# Minibinder variants against a bacterial ABC transporter related protein

The target is an ABC transporter related protein from bacteria.

Target sequence: MSAILETHGLGVAIGGVRILSDVSLSVRRGEIMAVLGPNGAGKTTLFNLLTGLRRPSAGRIVLNGTDITGAPVFRRARLGLVRSFQITSLFPSLTVLENARLAAQVHLGGSLALWRRVRPTDAAVAMARAALETVGIAEYADEPAGSLSHGAKRKLEVALAIVGKPAVLLLDEPTAGMSAEDVPELTEVIRRVRDRHGTTILLVEHRMDVAIGLADRMAVMHHGTLLACDTPDAVMADPLVQSAYLGEAL

Starting binder sequence: SREEARFSILPMMQFVEVALAEGKHVKAAEDALQKAERLARENGLSEEFKKELDGLSVLLEEVKRRQQ

Structure prediction before any mutation:
């Protein structure tokens, strides 16, 4: 299997403090990989480097064979690496469908050329409807986005990120703040995105049970380094992981 | 955090730009732009996004003027 997303010796210092050191990660095409670790392990910083919100101090990021280390956020999105939206980035008074159509139009327009005119297209509507159907909220298409339940808002965030059918989708704690009853439906949506579109998914999760049930492999971070990257069974059996993440065992 | 604010501001600006370029949703775009400006101020990001936010503000006023 070929890797679609790689880091090679990735590191960053923030304010003179080394937050990540020598992180080399390889995500396979069509894989769901969960990034785990204690608070302060560097998970969010890793995602910010992958997204392009912060430039690494060392190492490289490679997407589908292309070095994207210096690329800004919008360039990575156009190359197919997209992170899920925050619901606060939506127009809450507009319909669910219109928010998704705007996201599709951003993908089709591709530029912040502020004085260029952009026309709505039937393609943007079709992309929006397909994304809403994939995440299971097509029935809410005509409702204001702001009126959605918490669970439906999470699904809409995924829909906005997948509207352009990215090669790699980054999800930052997608189940955060959800009740245990609502988590299975969102994990089914995540699985469906991978299965239906072949999307490669890298997600940060704090909940071990979610990661074990969803991920093909788990990458465990500790003190800004990569401790392990393997199947859930192998990771859970690793004494170093048990010691660092799950407390003292063995 | 500043990085998370940055990630919220970027798509807001993109949505505002598209809506205004289409001449649609002027009130929603105005509200979203004000939110983006507030987030930038609150997180020390005003200088980082100044060019883009100022450009969107100019476009917003131009679209409002055309619709009067």
């Amino acid at each position: 299997m070929s890797a679609i997303l790689e880091t090679h010796g990735l590191g960053v210092a923030i304010g003179g403090v080394r937050i990540l050191s020598d992180v080399s990660l390889s995500v396979r095409r069509g894989e769901i990989m969960a990034v785990l670790g204690p608070n302060g392990a560097g998970k969010t910083t890793l995602f910010n480097l992958l997204t392009g919100l912060r430039r690494p101090s060392a190492g490289r990021i490679v997407l589908n064979g292309t070095d994207i280390t210096g690329a800004p956020v919008f360039r990575r999105a156009r190359l197919g690496l997209v992170r899920s939206f925050q619901i606060t980035s939506l127009f809450p008074s507009l319909t669910v469908l219109e928010n998704a159509r705007l996201a599709a139009q951003v993908h089709l327009g591709g530029s912040l050329a502020l004085w260029r005119r952009v026309r709505p297209t039937d393609a943007a509507v079709a992309m929006a409807r397909a994304a809403l159907e994939t995440v299971g909220i097509a029935e809410y298409a005509d409702e204001p986005a702001g009126s959605l339940s918490h669970g439906a808002k999470r699904k809409l965030e995924v829909a906005l990120a997948i509207v352009g059918k990215p090669a790699v989708l980054l999800l930052d704690e997608p189940t955060a703040g959800m009740s245990a009853e609502d988590v299975p439906e969102l994990t089914e949506v995540i699985r469906r995105v991978r299965d239906r579109h072949g999307t490669t998914i890298l997600l940060v999760e704090h909940r071990m049970d979610v990661a074990i049930g969803l991920a093909d492999r788990m990458a465990v971070m500790h003190h800004g380094t990569l401790l392990a990257c393997d199947t859930p069974d192998a990771v859970m059996a690793d004494p170093l992981v048990q010691s660092a993440y799950l407390g003292e065992a063995l | 955090s500043r990085e998370e604010a940055r990630f919220s501001i970027l798509p807001m600006m993109q949505f505002v730009e598209v809506a205004l370029a289409e001449g649609k949703h002027v009130k929603a775009a105005e509200d979203a732009l004000q939110k983006a400006e507030r987030l930038a101020r609150e997180n020390g990001l005003s200088e980082e996004f100044k060019k883009e936010l100022d450009g969107l503000s100019v476009l917003l006023e131009e679209v409002k003027r055309r619709q009067q």

All structures and binding effects here are computed predictions, not measurements.

## Helix 1 and the loop that follows it

Q: In trial 1, is the binder mutation Pro11→Val neutral for binding?

A: No, it is predicted to help, and this variant becomes the incumbent, the design that further mutations build on. In helix 1, Pro11 touches target Phe85 and Ser89, while valine keeps only Phe85. Binder Phe7 trades target Ser84 for Val73, and binder Leu10 and Gln14 reach target Phe74. Restoring a backbone NH here may let the helix settle better against these nonpolar residues.

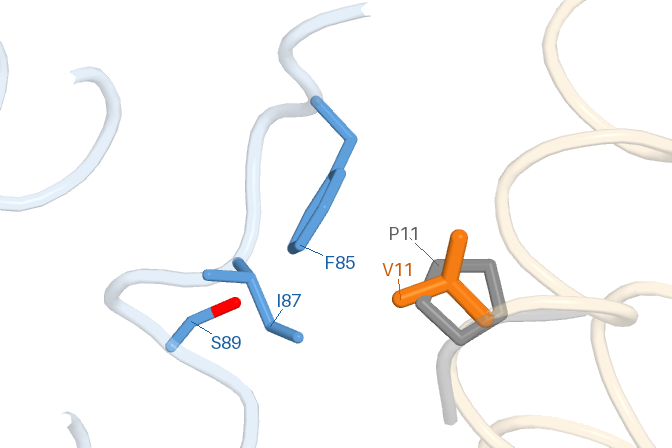
Pro11→Val near target Phe85, Ile87 and Ser89, with the old side chain gray, the new one orange and target residues blue. Only one of the repeated predictions is pictured each time, with dashes for its possible hydrogen bonds; the text goes by what most predictions agree on, which may be fewer bonds.

Q: Is there any binding benefit from Ala21→Arg in trial 2?

A: Neither benefit nor harm is predicted, so the incumbent stays. Ala21 in helix 1 only grazes target Val118, and arginine finds no lasting partner, suggesting a peripheral position.

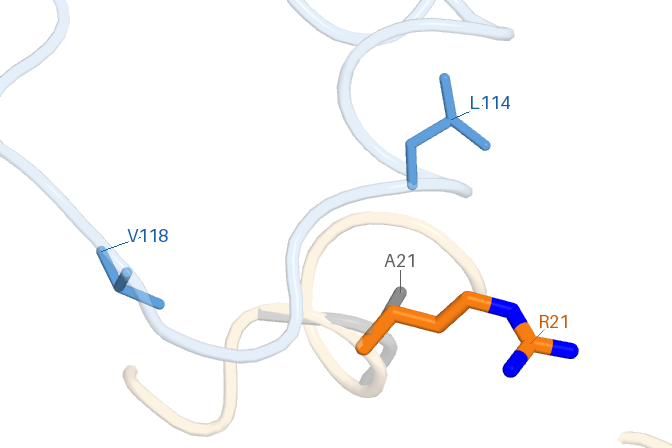
Ala21→Arg with target Leu114 and Val118.

Q: Trial 3 pairs Phe7→Asn with His25→Tyr: keep or toss?

A: Toss; predicted binding is far worse. Phe7 in helix 1 lies against target Thr51, Leu53, Val73, Arg83 and Phe85, of which the small, polar asparagine retains only Leu53. In the loop, tyrosine preserves His25's packing against target Leu94 and Glu98 and adds Leu102, but hydrogen-bonds to Arg101 instead of Glu98. Binder Leu10 and Gln14 also leave target Phe74. Losing the phenyl ring is a plausible cause, though either mutation could be responsible.

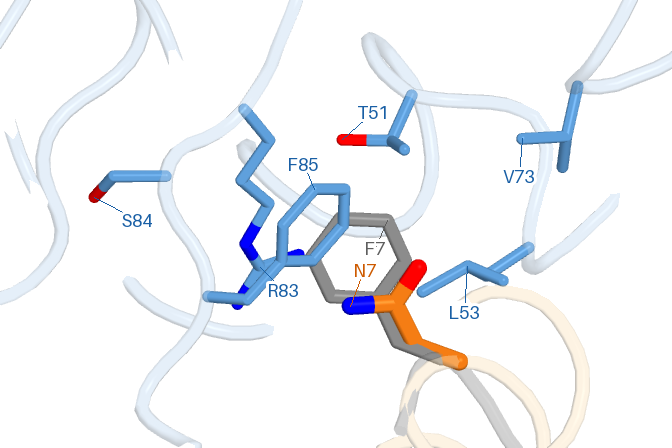
Phe7→Asn with target Thr51, Leu53, Val73, Arg83 and Phe85.

Q: Is Glu17→Asp, in trial 4, a neutral change?

A: Yes, it is computed to be neutral and is not carried forward. Both acids touch target Leu112 from helix 1. Binder Leu10 and Gln14 lose target Phe74, which suggests those contacts are dispensable.

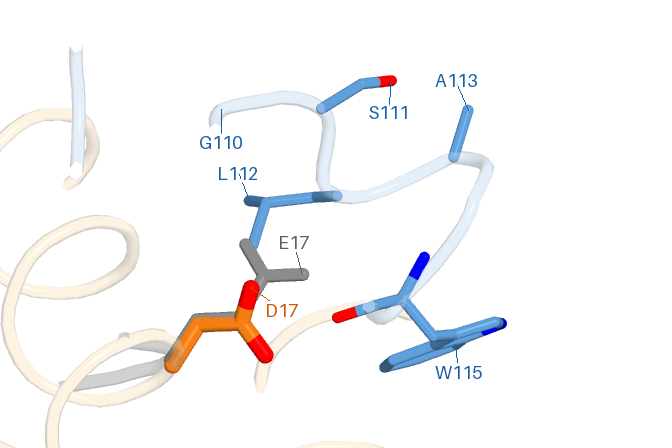
Glu17→Asp with target Leu112, Ala113 and Trp115.

Q: Does binding gain anything from Phe15→Leu with Ala21→Asn in trial 5?

A: No gain or loss is expected, and the incumbent stands. Leucine in helix 1 gives up target Phe85 and Ile87 but still meets Leu90, Phe91, Leu102, Ala103 and Val106. This hydrophobic patch apparently does not require an aromatic partner. Binder Asn21 loses only a marginal contact with target Val118.

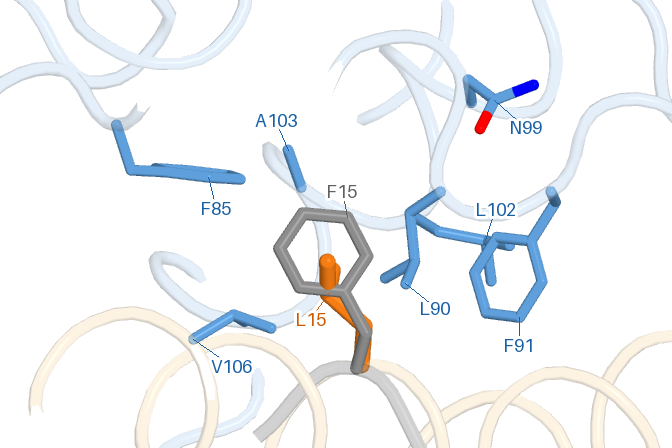
Phe15→Leu with target Phe85, Leu90, Phe91, Leu102 and Val106.

Q: Trial 6 makes His25→Arg: keep or toss?

A: Toss; modelled binding worsens sharply. From the loop, histidine rests on target Leu94 and Glu98 and hydrogen-bonds to the latter. The arginine variant cannot be placed reliably on the target, so its contacts are unknown. A long cation may fit poorly near target Arg101, despite the neighboring acid.

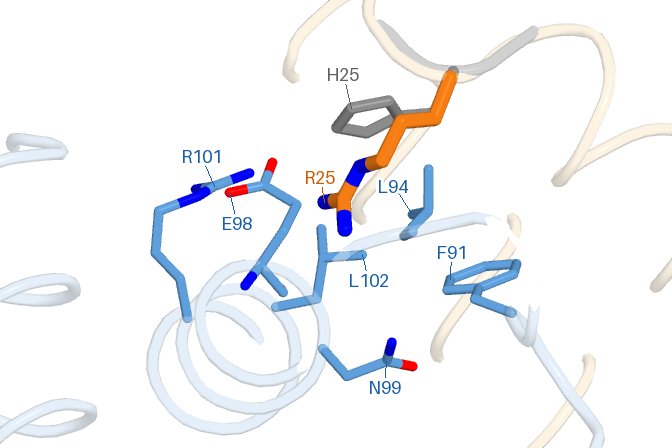
His25→Arg, overlaid on the earlier design's pose, with target Leu94, Glu98 and Arg101.

Q: Does Gln14→Val leave binding unchanged in trial 7?

A: No, it is predicted to be detrimental and is dropped. Valine in helix 1 keeps glutamine's contacts with target Phe74 and Val106 and adds Gly110 and Leu112. The contacts do not explain the decline: touching more residues need not make a better design.

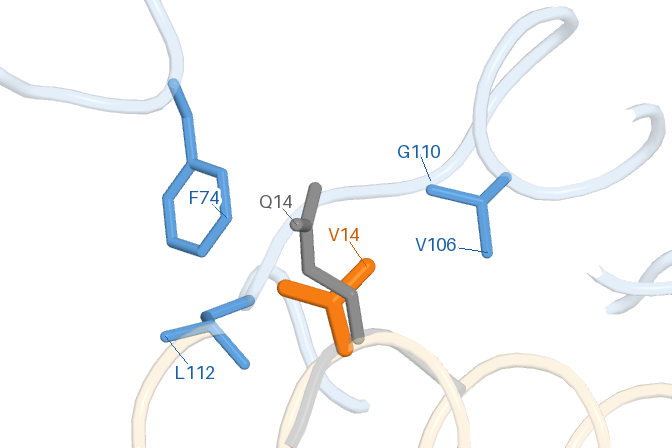
Gln14→Val with target Phe74, Val106, Gly110 and Leu112.

Q: Is there any benefit from Lys24→Glu with His25→Arg in trial 8?

A: None; the pair is a large predicted liability and is discarded. Loop residue Lys24 sits near the like charge of target Arg101, so an acid could in principle suit it. Yet no dependable binding arrangement emerges, and His25's hydrogen bond to target Glu98 goes with the histidine. Since His25→Arg alone does similar damage, Lys24→Glu evidently fails to rescue it, and its own effect is unknown.

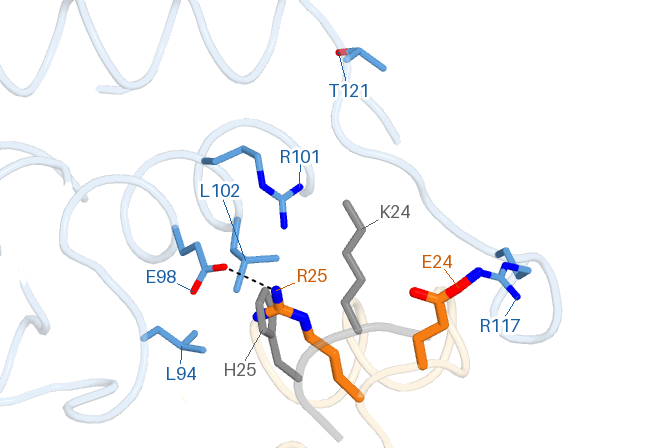
Lys24→Glu and His25→Arg with target Leu94, Glu98, Arg101 and Arg117.

## Around target Phe91 and the neighboring helix

Q: Trial 9 combines Val18→Asn and Leu59→Phe: keep or toss?

A: Toss; computed binding is much poorer, and the binder's placement becomes uncertain. Val18 in helix 1 sits against target Gln105 and Val106, whereas Leu59 in helix 3 has no stable target contact. Burying a polar amide could be costly, and a bulkier residue 59 could disturb the binder's fold. The trial cannot separate these effects.

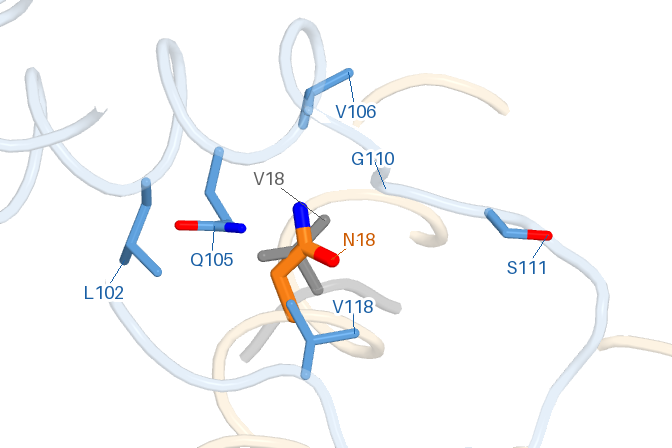
Val18→Asn with target Leu102, Gln105 and Val106.

Q: Is Ala32→Ser neutral for binding in trial 10?

A: Yes, the prediction is about the same, so the incumbent remains. Ala32 in helix 2 touches target Leu90 and Phe91. Serine keeps only Phe91, while binder Val11 picks up target Ser89. A small hydroxyl seems tolerable here.

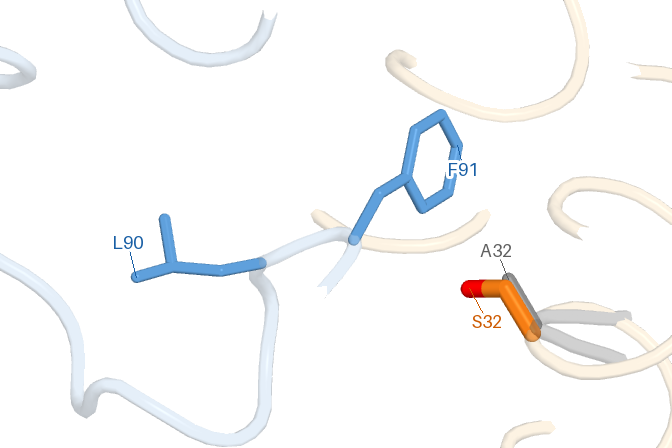
Ala32→Ser with target Leu90 and Phe91.

Q: Does Glu22→Ile bring any benefit in trial 11?

A: None; it is modelled as a severe liability and is left behind. Glu22 in helix 1 forms a salt bridge with target Arg101 and touches Val118, though it also lies near the acidic Glu98. With isoleucine, no trustworthy complex is predicted. The salt bridge probably matters more than relief from that repulsion.

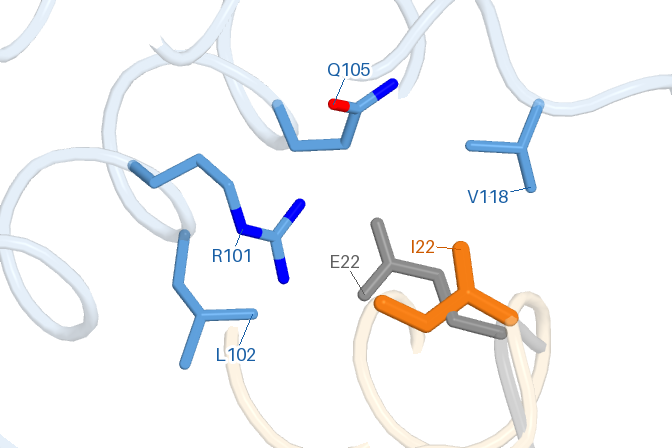
Glu22→Ile, overlaid on the earlier design's pose, with target Arg101, Gln105 and Val118.

Q: Trial 12 makes Ala32→Leu: keep or toss?

A: Keep; predicted binding improves, and Leu32 joins Val11 in the incumbent. Leucine meets the same target residues as alanine, Leu90 and Phe91, and binder Lys35 gains a hydrogen bond to the backbone of target Thr88. The larger nonpolar side chain may cover this greasy surface more fully than alanine or serine can.

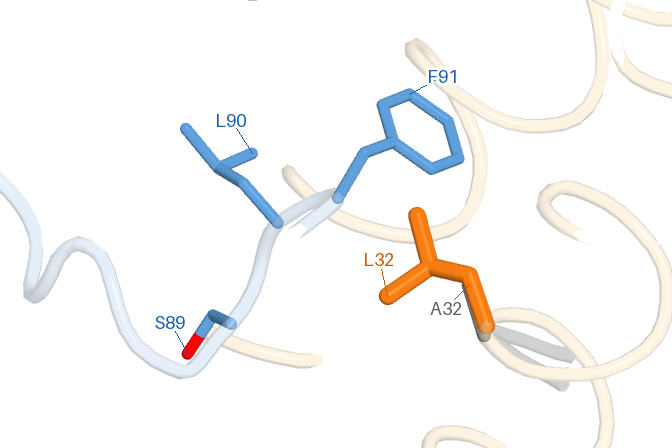
Ala32→Leu with target Ser89, Leu90 and Phe91.

## The early and middle turns of helix 1

Q: Are Leu10→Asp and Phe15→Tyr together neutral in trial 13?

A: No, they are expected to weaken binding, and neither is kept. Aspartate loses Leu10's contact with target Val73. Tyrosine loses target Phe85 but retains Leu90, Phe91, Leu102, Ala103 and Val106. Both mutations add polarity where the target is nonpolar, so either or both may be at fault.

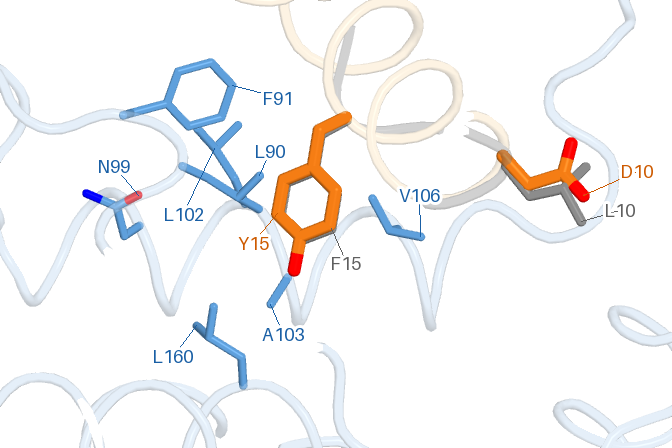
Leu10→Asp and Phe15→Tyr with target Leu90, Phe91, Leu102 and Val106.

Q: Is there any binding benefit from Met12→Gln in trial 14?

A: The prediction shows no real benefit or harm, and methionine stays. Met12 leans on target Ser89, which glutamine merely brushes, while binder Ala21 and Glu22 gain target Val118 and Pro120, respectively. Close packing at position 12 appears inessential.

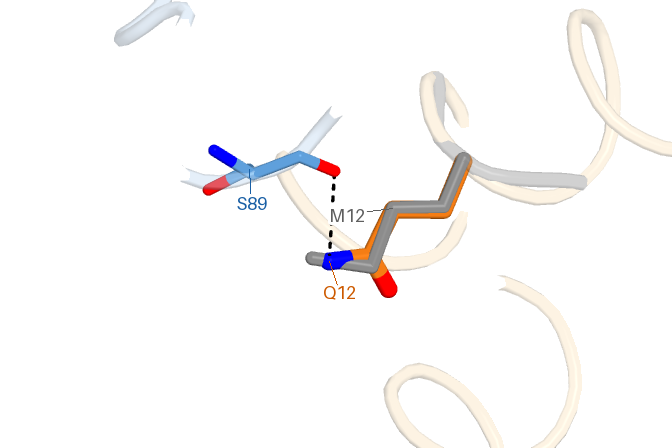
Met12→Gln with target Ser89.

Q: Trial 15 pairs Glu3→Thr with Gln14→Pro: keep or toss?

A: Keep; computed binding improves, and both enter the incumbent. Threonine retains Glu3's contacts with target Asn48 and Leu53 but loses the salt bridge to Arg54. Proline touches target Val106, as glutamine does. These contacts do not account for the gain, especially as proline usually strains a helix, and neither mutation can be credited alone.

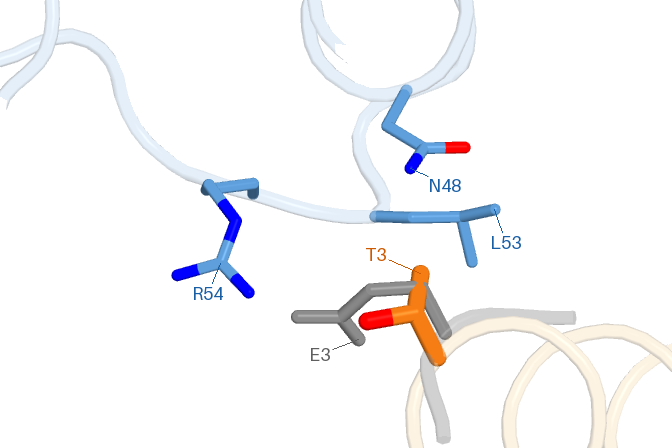
Glu3→Thr with target Asn48, Leu53 and Arg54.

## The interface as a whole

The best variant in the series carries Glu3→Thr, Pro11→Val, Gln14→Pro and Ala32→Leu. Its interface is modelled with confidence, and its predicted binding is far better than the starting design's.

Final binder sequence: SRTEARFSILVMMPFVEVALAEGKHVKAAEDLLQKAERLARENGLSEEFKKELDGLSVLLEEVKRRQQ

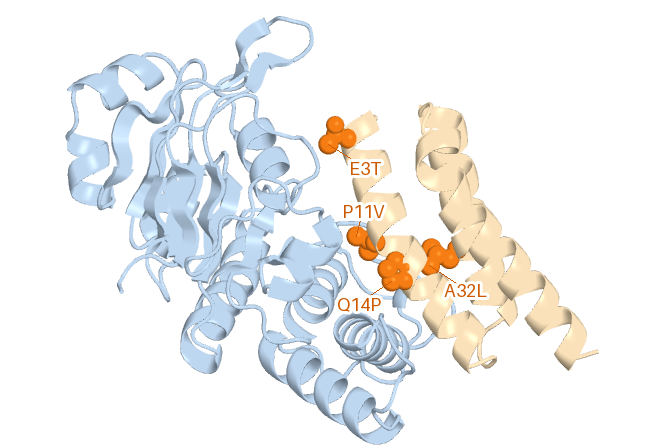
The final complex, with the target pale blue, the binder pale orange and side chains that differ from the start as orange spheres.

The predictions favor a hydrophobic face spanning two binder helices. On helix 1, Phe7 covers target Thr51, Leu53, Arg83 and Phe85, with Leu10 on target Val73 and Val11 on target Phe85. Position 15 suits a large nonpolar residue, phenylalanine or apparently leucine, against target Leu90, Phe91, Leu102, Ala103 and Val106. Binder Val18 meets target Gln105 and Val106. On helix 2, position 32 does better with leucine than with alanine or serine.

Beside that face, they favor specific polar partners: an acid at binder position 22 for target Arg101, and histidine at 25 for target Glu98, which also forms a salt bridge with binder Lys24 in the final model. Binder positions 12, 17 and 21 tolerate the substitutions tried, while Thr3 and Pro14 are supported only as a pair.

The predictions argue against isoleucine at 22, arginine at 25, valine at 14 and proline at 11. With less certainty, because those mutations come in pairs, they also discourage added polarity at positions 7, 10, 15 and 18.